Interviewer: The target is the starvation-inducible DNA-binding protein of an unclassified Rhizobium: MEEVWPEPKRITSGKKSTRLKVVETRNVAAALTGLIADFFALYLKTKNFRWHVSGSHFREYHLLLDEQSAQILAAVEPMAARVRKLGATTLRSVGHVARLQRLLDNDQHYLEPRQMIAELLDDNRQIVDLLREAYELCNDNGDFVSLNLISDFTDDAEGRAWVLLSITQDENDE

The starting nanobody, numbered sequentially along its chain, is: DVQLQASGGGSVQAGGSLRLSCVASQNVSTFRFVGWYRQVPGSQRERVALIVQRYRFYAGSVEGRFTISRDNAKNSIYLQMNNLKPEDSAVYYCRAKLERSYWGQGTQVTVSS

Structure prediction before any mutation:
Amino acid sequence: MEEVWPEPKRITSGKKSTRLKVVETRNVAAALTGLIADFFALYLKTKNFRWHVSGSHFREYHLLLDEQSAQILAAVEPMAARVRKLGATTLRSVGHVARLQRLLDNDQHYLEPRQMIAELLDDNRQIVDLLREAYELCNDNGDFVSLNLISDFTDDAEGRAWVLLSITQDENDE
Amino acid sequence: DVQLQASGGGSVQAGGSLRLSCVASQNVSTFRFVGWYRQVPGSQRERVALIVQRYRFYAGSVEGRFTISRDNAKNSIYLQMNNLKPEDSAVYYCRAKLERSYWGQGTQVTVSS
């Protein structure tokens, strides 16, 4: 007569791992999709300000805003690819971006260059905060690959904010 | 502690050129940003030019006439001023931002009509 089950087949361990990974993967994929929407929104606002900044001094603003918008856009593909590798789908349309973005649009007819820079500073700081929330989520879910991407994009966003801040500071800053 | 030594000021006729220099006591690549400012007595100090990372920005009144640069090997920051106008007359100060702002002692630029 066969006696029972002294230890589980190798399968018992796998059940726990598989369930946690599936749930954690979906949570991370949703966070990345929300970030992609915010990055598209920030990309478009940065281009909006690039197109509309005017006056005799705008070559330097054009260079800055072109380079910052390119850096923002470049983050979208790695995040979208990561969502797909996690087994999820991501954004499909401009309308989807509009429903998911957390950054505010600015359709004002006219802004001074200083106001444009100040708004982009605030937006990049908001992006840092959103990236930090996603970082915590990735860390809590053991998704080290997504965490590494978010770390890089956080550094990029802090660098963008730092440049924008330096432009807005006056000579009385201590 | 960072020390900045400004030089290169002087008197010049309108249309002339001057080059300001600012020597730092440490490597200028370590600063968050560097810039040139100017002040006329009784007025607030005005930013004239700024370098942050690879970006250079200028006040509207000097765009196309002034060029800011730095030389990391010489720990120096420069302001090339061309086609000078009487309204450019001021004391010019270099600034370097690290944990706080450090300022040069100033150099006088006087442009006569």

Designer: All the structures and binding changes we discuss are computed, not measured.

Interviewer: What does F57Y, in the binder's CDR2, do?

Designer: It is predicted to bind more weakly. Binder Phe57 rests against target Glu60, Tyr61 and Ile167, where an added hydroxyl may fit poorly. The mutant cannot be placed reliably, so that remains an inference.

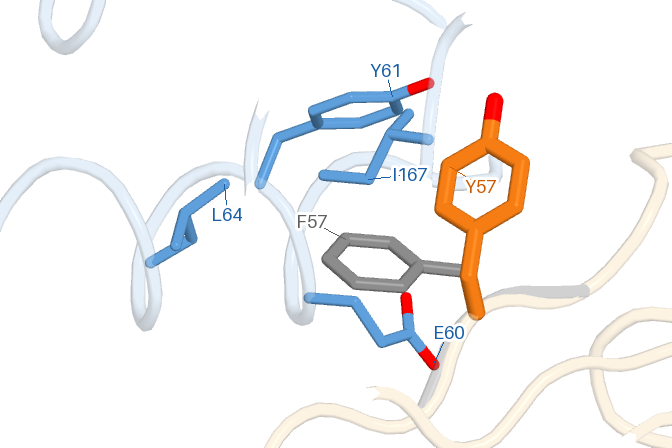
F57Y overlaid on the parent pose near target Glu60, Tyr61, Leu64 and Ile167, with the old side chain gray, the new one orange and target residues blue. The close-ups each come from a single predicted structure, whose polar contacts are dashed; the description keeps to bonds found in a majority of the models.

Interviewer: And R32L/F57Y?

Designer: The pair is expected to hurt. Besides altering Phe57, it replaces CDR1's Arg32, which lies against target Trp162. The pose is uncertain, and the effect of Leu32 cannot be separated out.

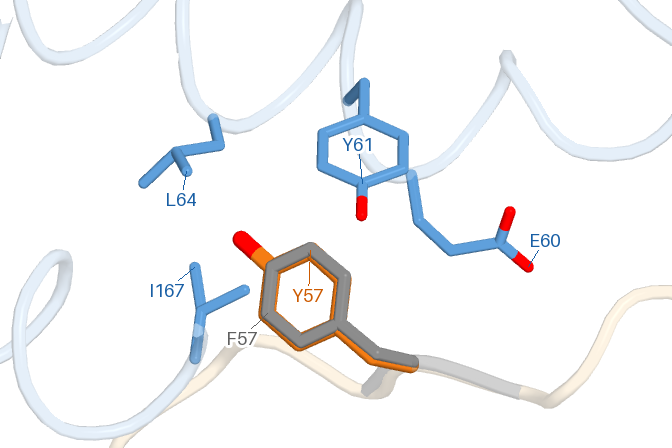
F57Y overlaid on the parent pose beside target Glu60, Tyr61, Leu64 and Ile167.

Interviewer: What about Q53E/Y58R in CDR2?

Designer: Predicted affinity is higher, and this becomes the parent sequence. Binder Glu53 keeps the glutamine's contact with target Val163. Binder Tyr58 has no stable partner, whereas Arg58 forms a salt bridge with target Glu60. That charge pairing is a plausible contributor, though neither substitution is tested alone.

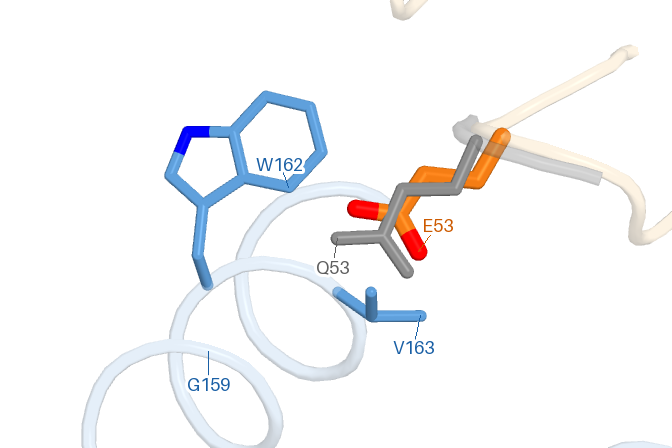
Q53E with target Gly159, Trp162 and Val163.

Interviewer: How does E53R/R100K fare?

Designer: It scores far below the parent, with no dependable pose. Binder Glu53 touches target Val163, while CDR3's Arg100 has no lasting contact. A long, positive side chain may not suit position 53, but either substitution could be responsible.

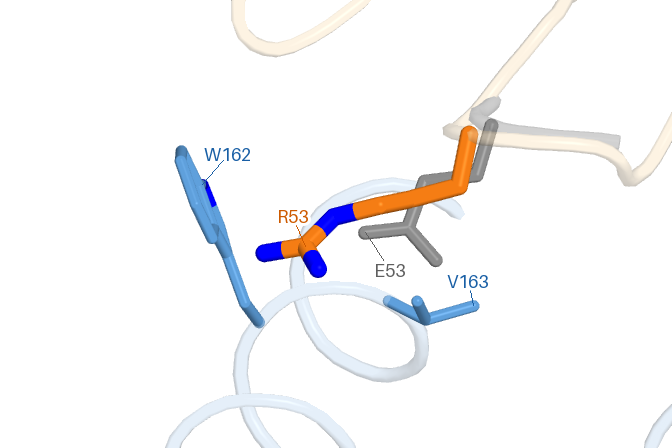
E53R with target Trp162 and Val163.

Interviewer: What happens with F57Y/K97V?

Designer: Predicted affinity is much lower. Valine cannot make the side-chain hydrogen bond that CDR3's Lys97 offers target Gln169, and Tyr57 is already unfavorable in the starting design. Where this mutant would sit is unclear.

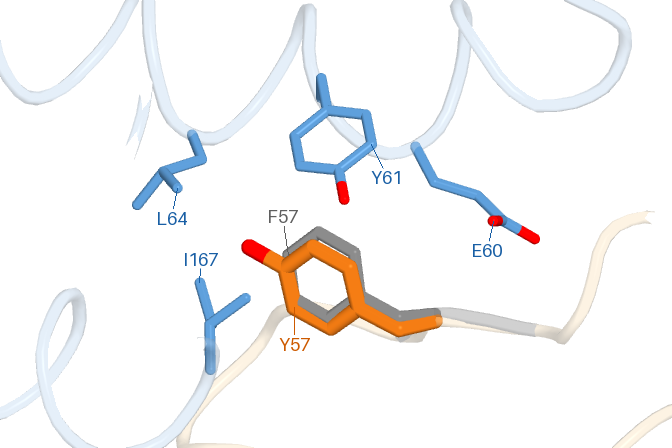
F57Y superimposed on the parent pose, with target Glu60, Tyr61, Leu64 and Ile167.

Interviewer: And F57Y/R58E?

Designer: It is expected to hurt badly. Alongside the ring change, an acid replaces the binder arginine paired with target Glu60. Attraction may turn into repulsion, though there is no trustworthy pose to confirm it.

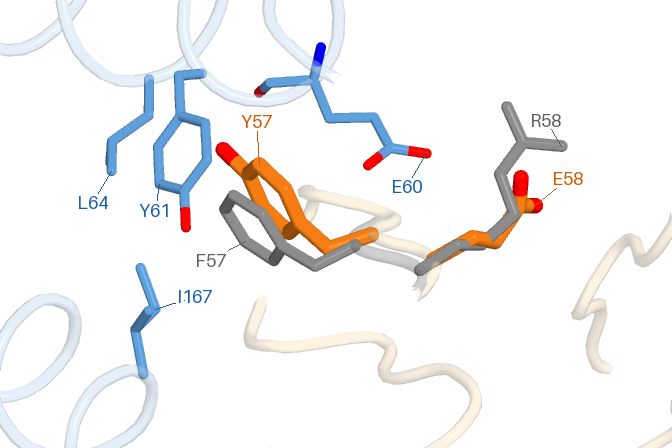
F57Y/R58E overlaid on the parent pose near target Glu60, Tyr61, Leu64 and Ile167.

Interviewer: What does L50W do in CDR2?

Designer: It is predicted to bind more tightly and is carried forward. Binder Leu50 only grazes target Ser166 and Ile167. Tryptophan has more reach and a ring NH, and it hydrogen-bonds to the Ile167 backbone. The binder's framework residues Tyr37 and Arg47 also gain contact with target Asp170, including a hydrogen bond from Tyr37. These gains seem to outweigh binder Phe33 losing contact with target Ser166, and binder Tyr55 losing its packing against target Glu67 and Val163.

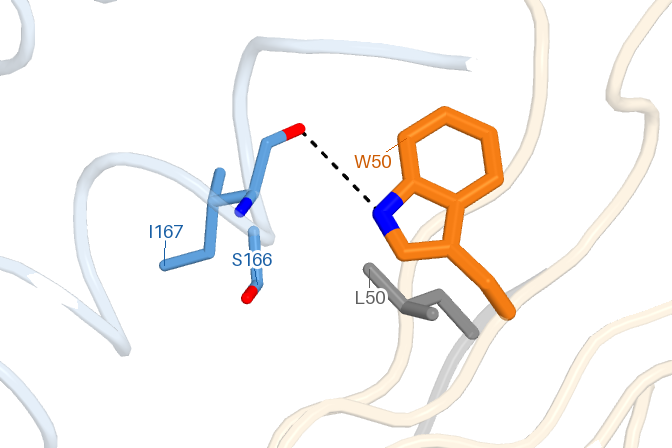
L50W with target Ser166 and Ile167.

Interviewer: How about R56A/K97N?

Designer: This mutant scores far below the parent and has no convincing placement. Binder Arg56 has a backbone hydrogen bond with target Glu60, which alanine could in principle keep, and binder Lys97 merely brushes target Ser166. Those contacts do not explain so large a drop.

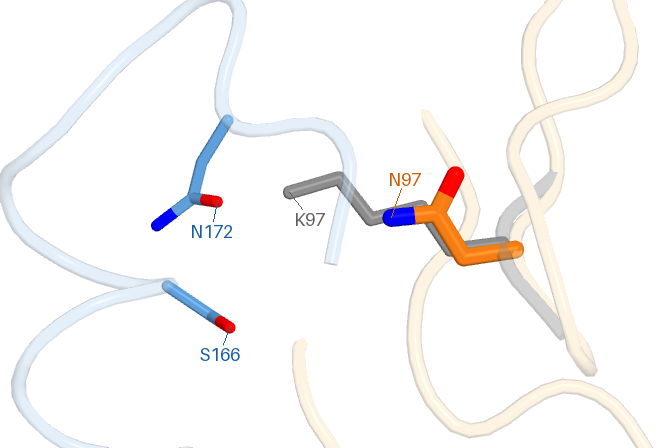
K97N overlaid on the parent pose, with target Ser166 and Asn172.

Interviewer: And F33Y/Y55F, in CDR1 and CDR2?

Designer: The pair is predicted to be helpful, and both join the parent sequence. Either ring at binder position 33 lies against target Trp162. Binder Phe55 gives up the tyrosine's hydrogen bond to target Glu67 but stays on Leu63 and Leu64. That leucine patch may suit a nonpolar ring, although the gain belongs to the pair.

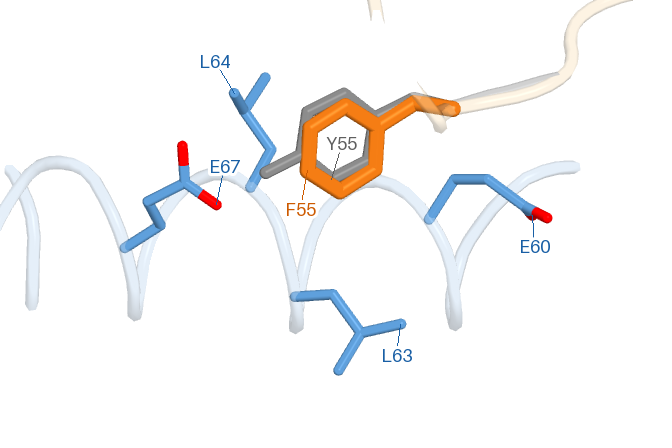
Y55F with target Glu60, Leu63, Leu64 and Glu67.

Interviewer: What does R56H do in CDR2?

Designer: Predicted binding is about the same, so the parent stays. Binder Arg56 now only skims target His57 and Glu60. His56 makes a backbone hydrogen bond with Glu60, to no evident advantage.

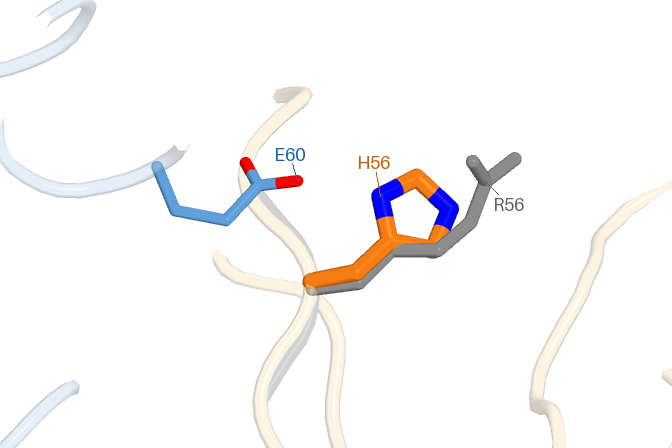
R56H with target Glu60.

Interviewer: And R56H/E99R?

Designer: It is predicted to be harmless, but brings no gain and is not kept. Binder His56 makes the same backbone bond. In CDR3, Glu99 has no regular partner and Arg99 scarcely reaches target Glu174, perhaps too little contact for the charge reversal to matter.

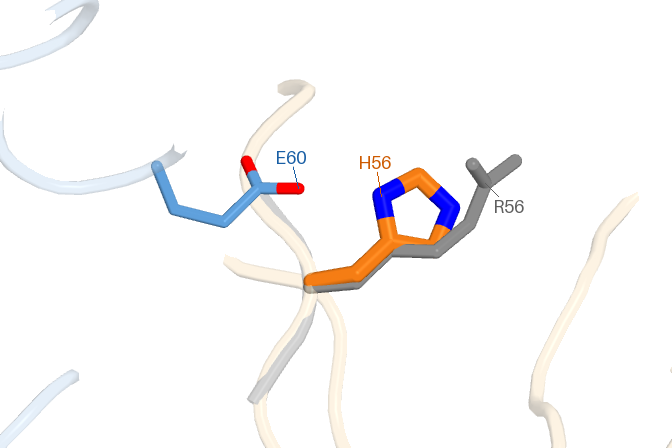
R56H beside target Glu60.

Interviewer: What about W50A/R95H?

Designer: It is predicted to bind far more weakly, and its pose is unresolved. In this parent, binder Trp50 only lightly touches target Ser166 and Ile167, while CDR3's Arg95 forms a salt bridge with target Asp170 and a hydrogen bond to the Glu171 backbone. Alanine removes bulk, and histidine is shorter than arginine and mostly neutral. Either loss could matter.

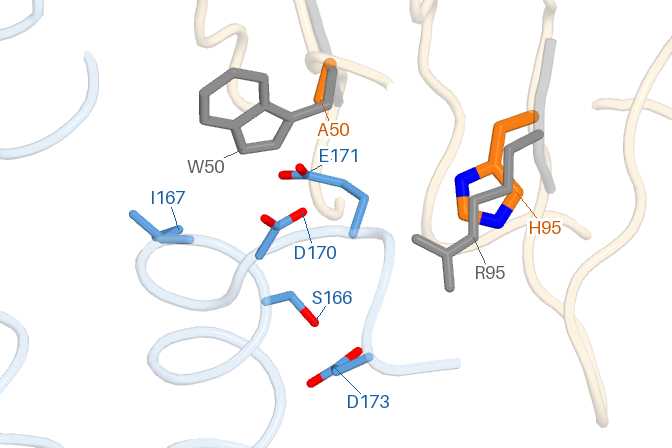
W50A/R95H with target Ser166, Ile167, Asp170, Glu171 and Asp173.

Interviewer: How does W50Y/F55L compare?

Designer: It scores far below the parent. The local contacts do not show why: binder Tyr50 touches target Ile167 and hydrogen-bonds to its backbone, and binder Leu55 keeps target Leu63 and Leu64 while adding Glu60. Elsewhere, binder Tyr37 and Arg47 stop packing against target Asp170, so the smaller side chains may change how the framework sits.

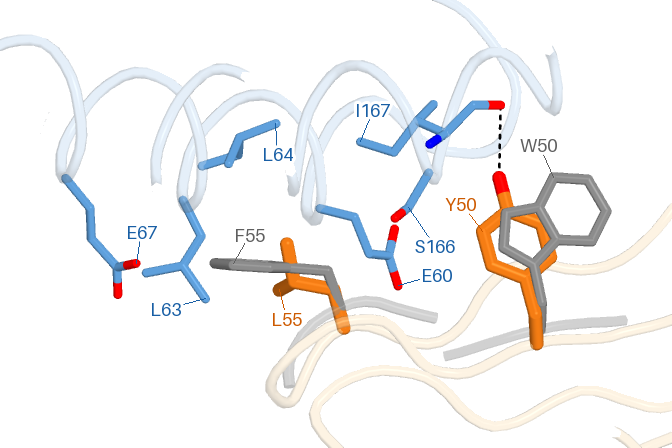
W50Y/F55L with target Glu60, Leu63, Leu64, Glu67, Ser166 and Ile167.

Interviewer: What does K97N do by itself?

Designer: It is predicted to be very harmful. Binder Lys97 has no persistent contact in this parent, yet the mutant shifts position, with Asn97 just brushing target Pro78. No lost bond explains this. Lysine may support the shape of CDR3 or supply positive charge toward the target's acidic tail.

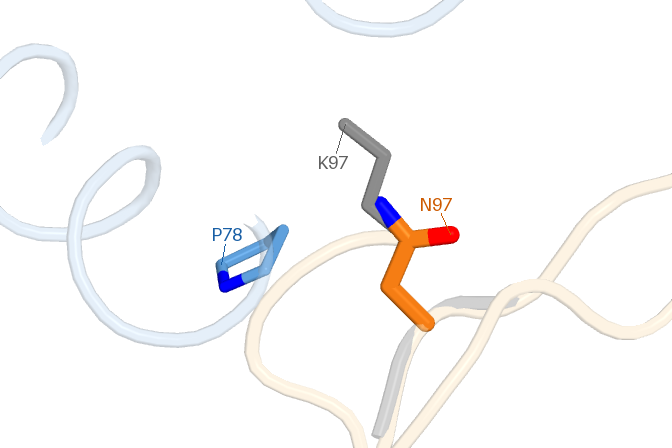
K97N near target Pro78, with the parent overlaid on the mutant's pose.

Interviewer: And S29L in CDR1?

Designer: Predicted affinity is essentially unchanged, so serine stays. Neither residue engages the target consistently. A backbone hydrogen bond appears between binder Ser101 and target Asp173, without apparent benefit.

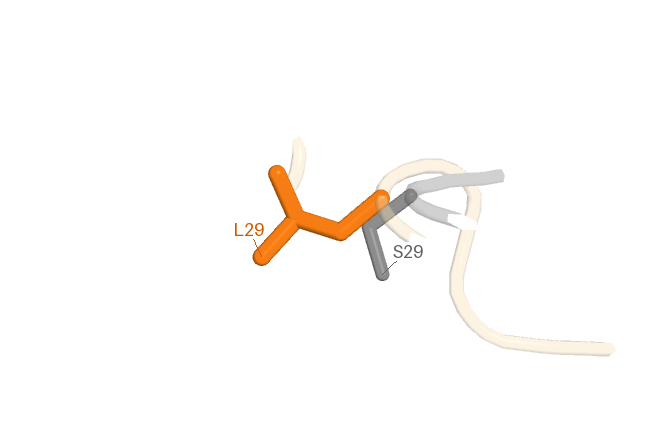
S29L, with no target residue close enough to draw.

Interviewer: What happens with R95Y?

Designer: It is expected to hurt greatly. Binder Tyr95 keeps neither the salt bridge to target Asp170 nor the bond to the Glu171 backbone, and binder Tyr37 loses its hydrogen bond to Asp170 as well. A neutral ring apparently cannot hold this acidic stretch as arginine does.

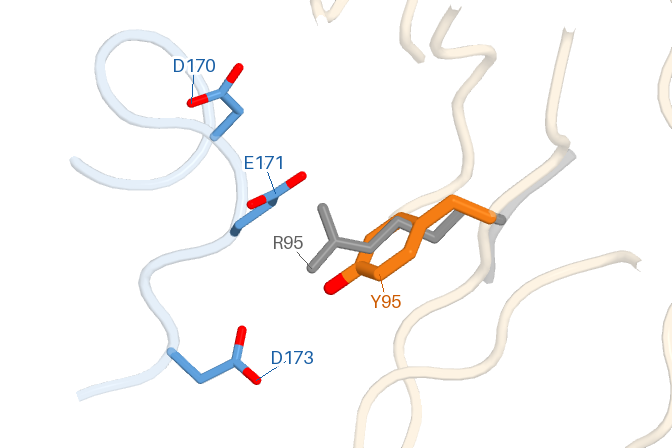
R95Y with target Asp170, Glu171 and Asp173.

Interviewer: Which design comes out best overall?

Designer: The one carrying F33Y/L50W/Q53E/Y55F/Y58R. It is predicted to bind far more tightly than the start, with moderate confidence in its interface. Its sequence is: DVQLQASGGGSVQAGGSLRLSCVASQNVSTFRYVGWYRQVPGSQRERVAWIVERFRFRAGSVEGRFTISRDNAKNSIYLQMNNLKPEDSAVYYCRAKLERSYWGQGTQVTVSS

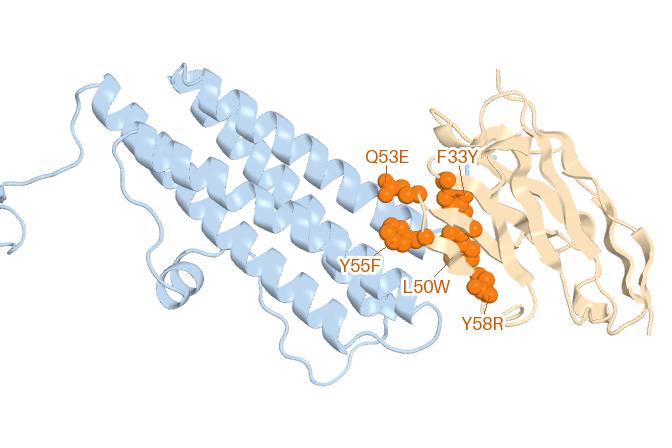
The whole final complex, with the target pale blue, the binder pale orange and side chains that differ from the start as orange spheres.

Interviewer: So what does this target want from a binder?

Designer: The predictions favor aromatic and nonpolar side chains against its helices. Binder Phe55 covers target Leu63 and Leu64, binder Phe57 meets target Tyr61 and Ile167, and binder Tyr33 and Val52 join Arg32 against target Trp162. Tryptophan is favored at binder position 50, although its direct contact ends up slight.

They also favor positive charges and hydrogen-bond donors facing the target's acids. Binder Arg54 pairs with target Glu67, while binder Arg95, Tyr37 and Arg47 gather around target Asp170. The binder's Glu53 and Arg58 are favored together, with caveats: in the final model Glu53 lies near the like charge of target Glu67, and Arg58 has a backbone hydrogen bond with target His57 in place of its salt bridge.

On the binder, the predictions argue against tyrosine at 57 or 95, shrinking 50 and 55 together, and trading Lys97 for asparagine, even when that lysine appears to have no partner.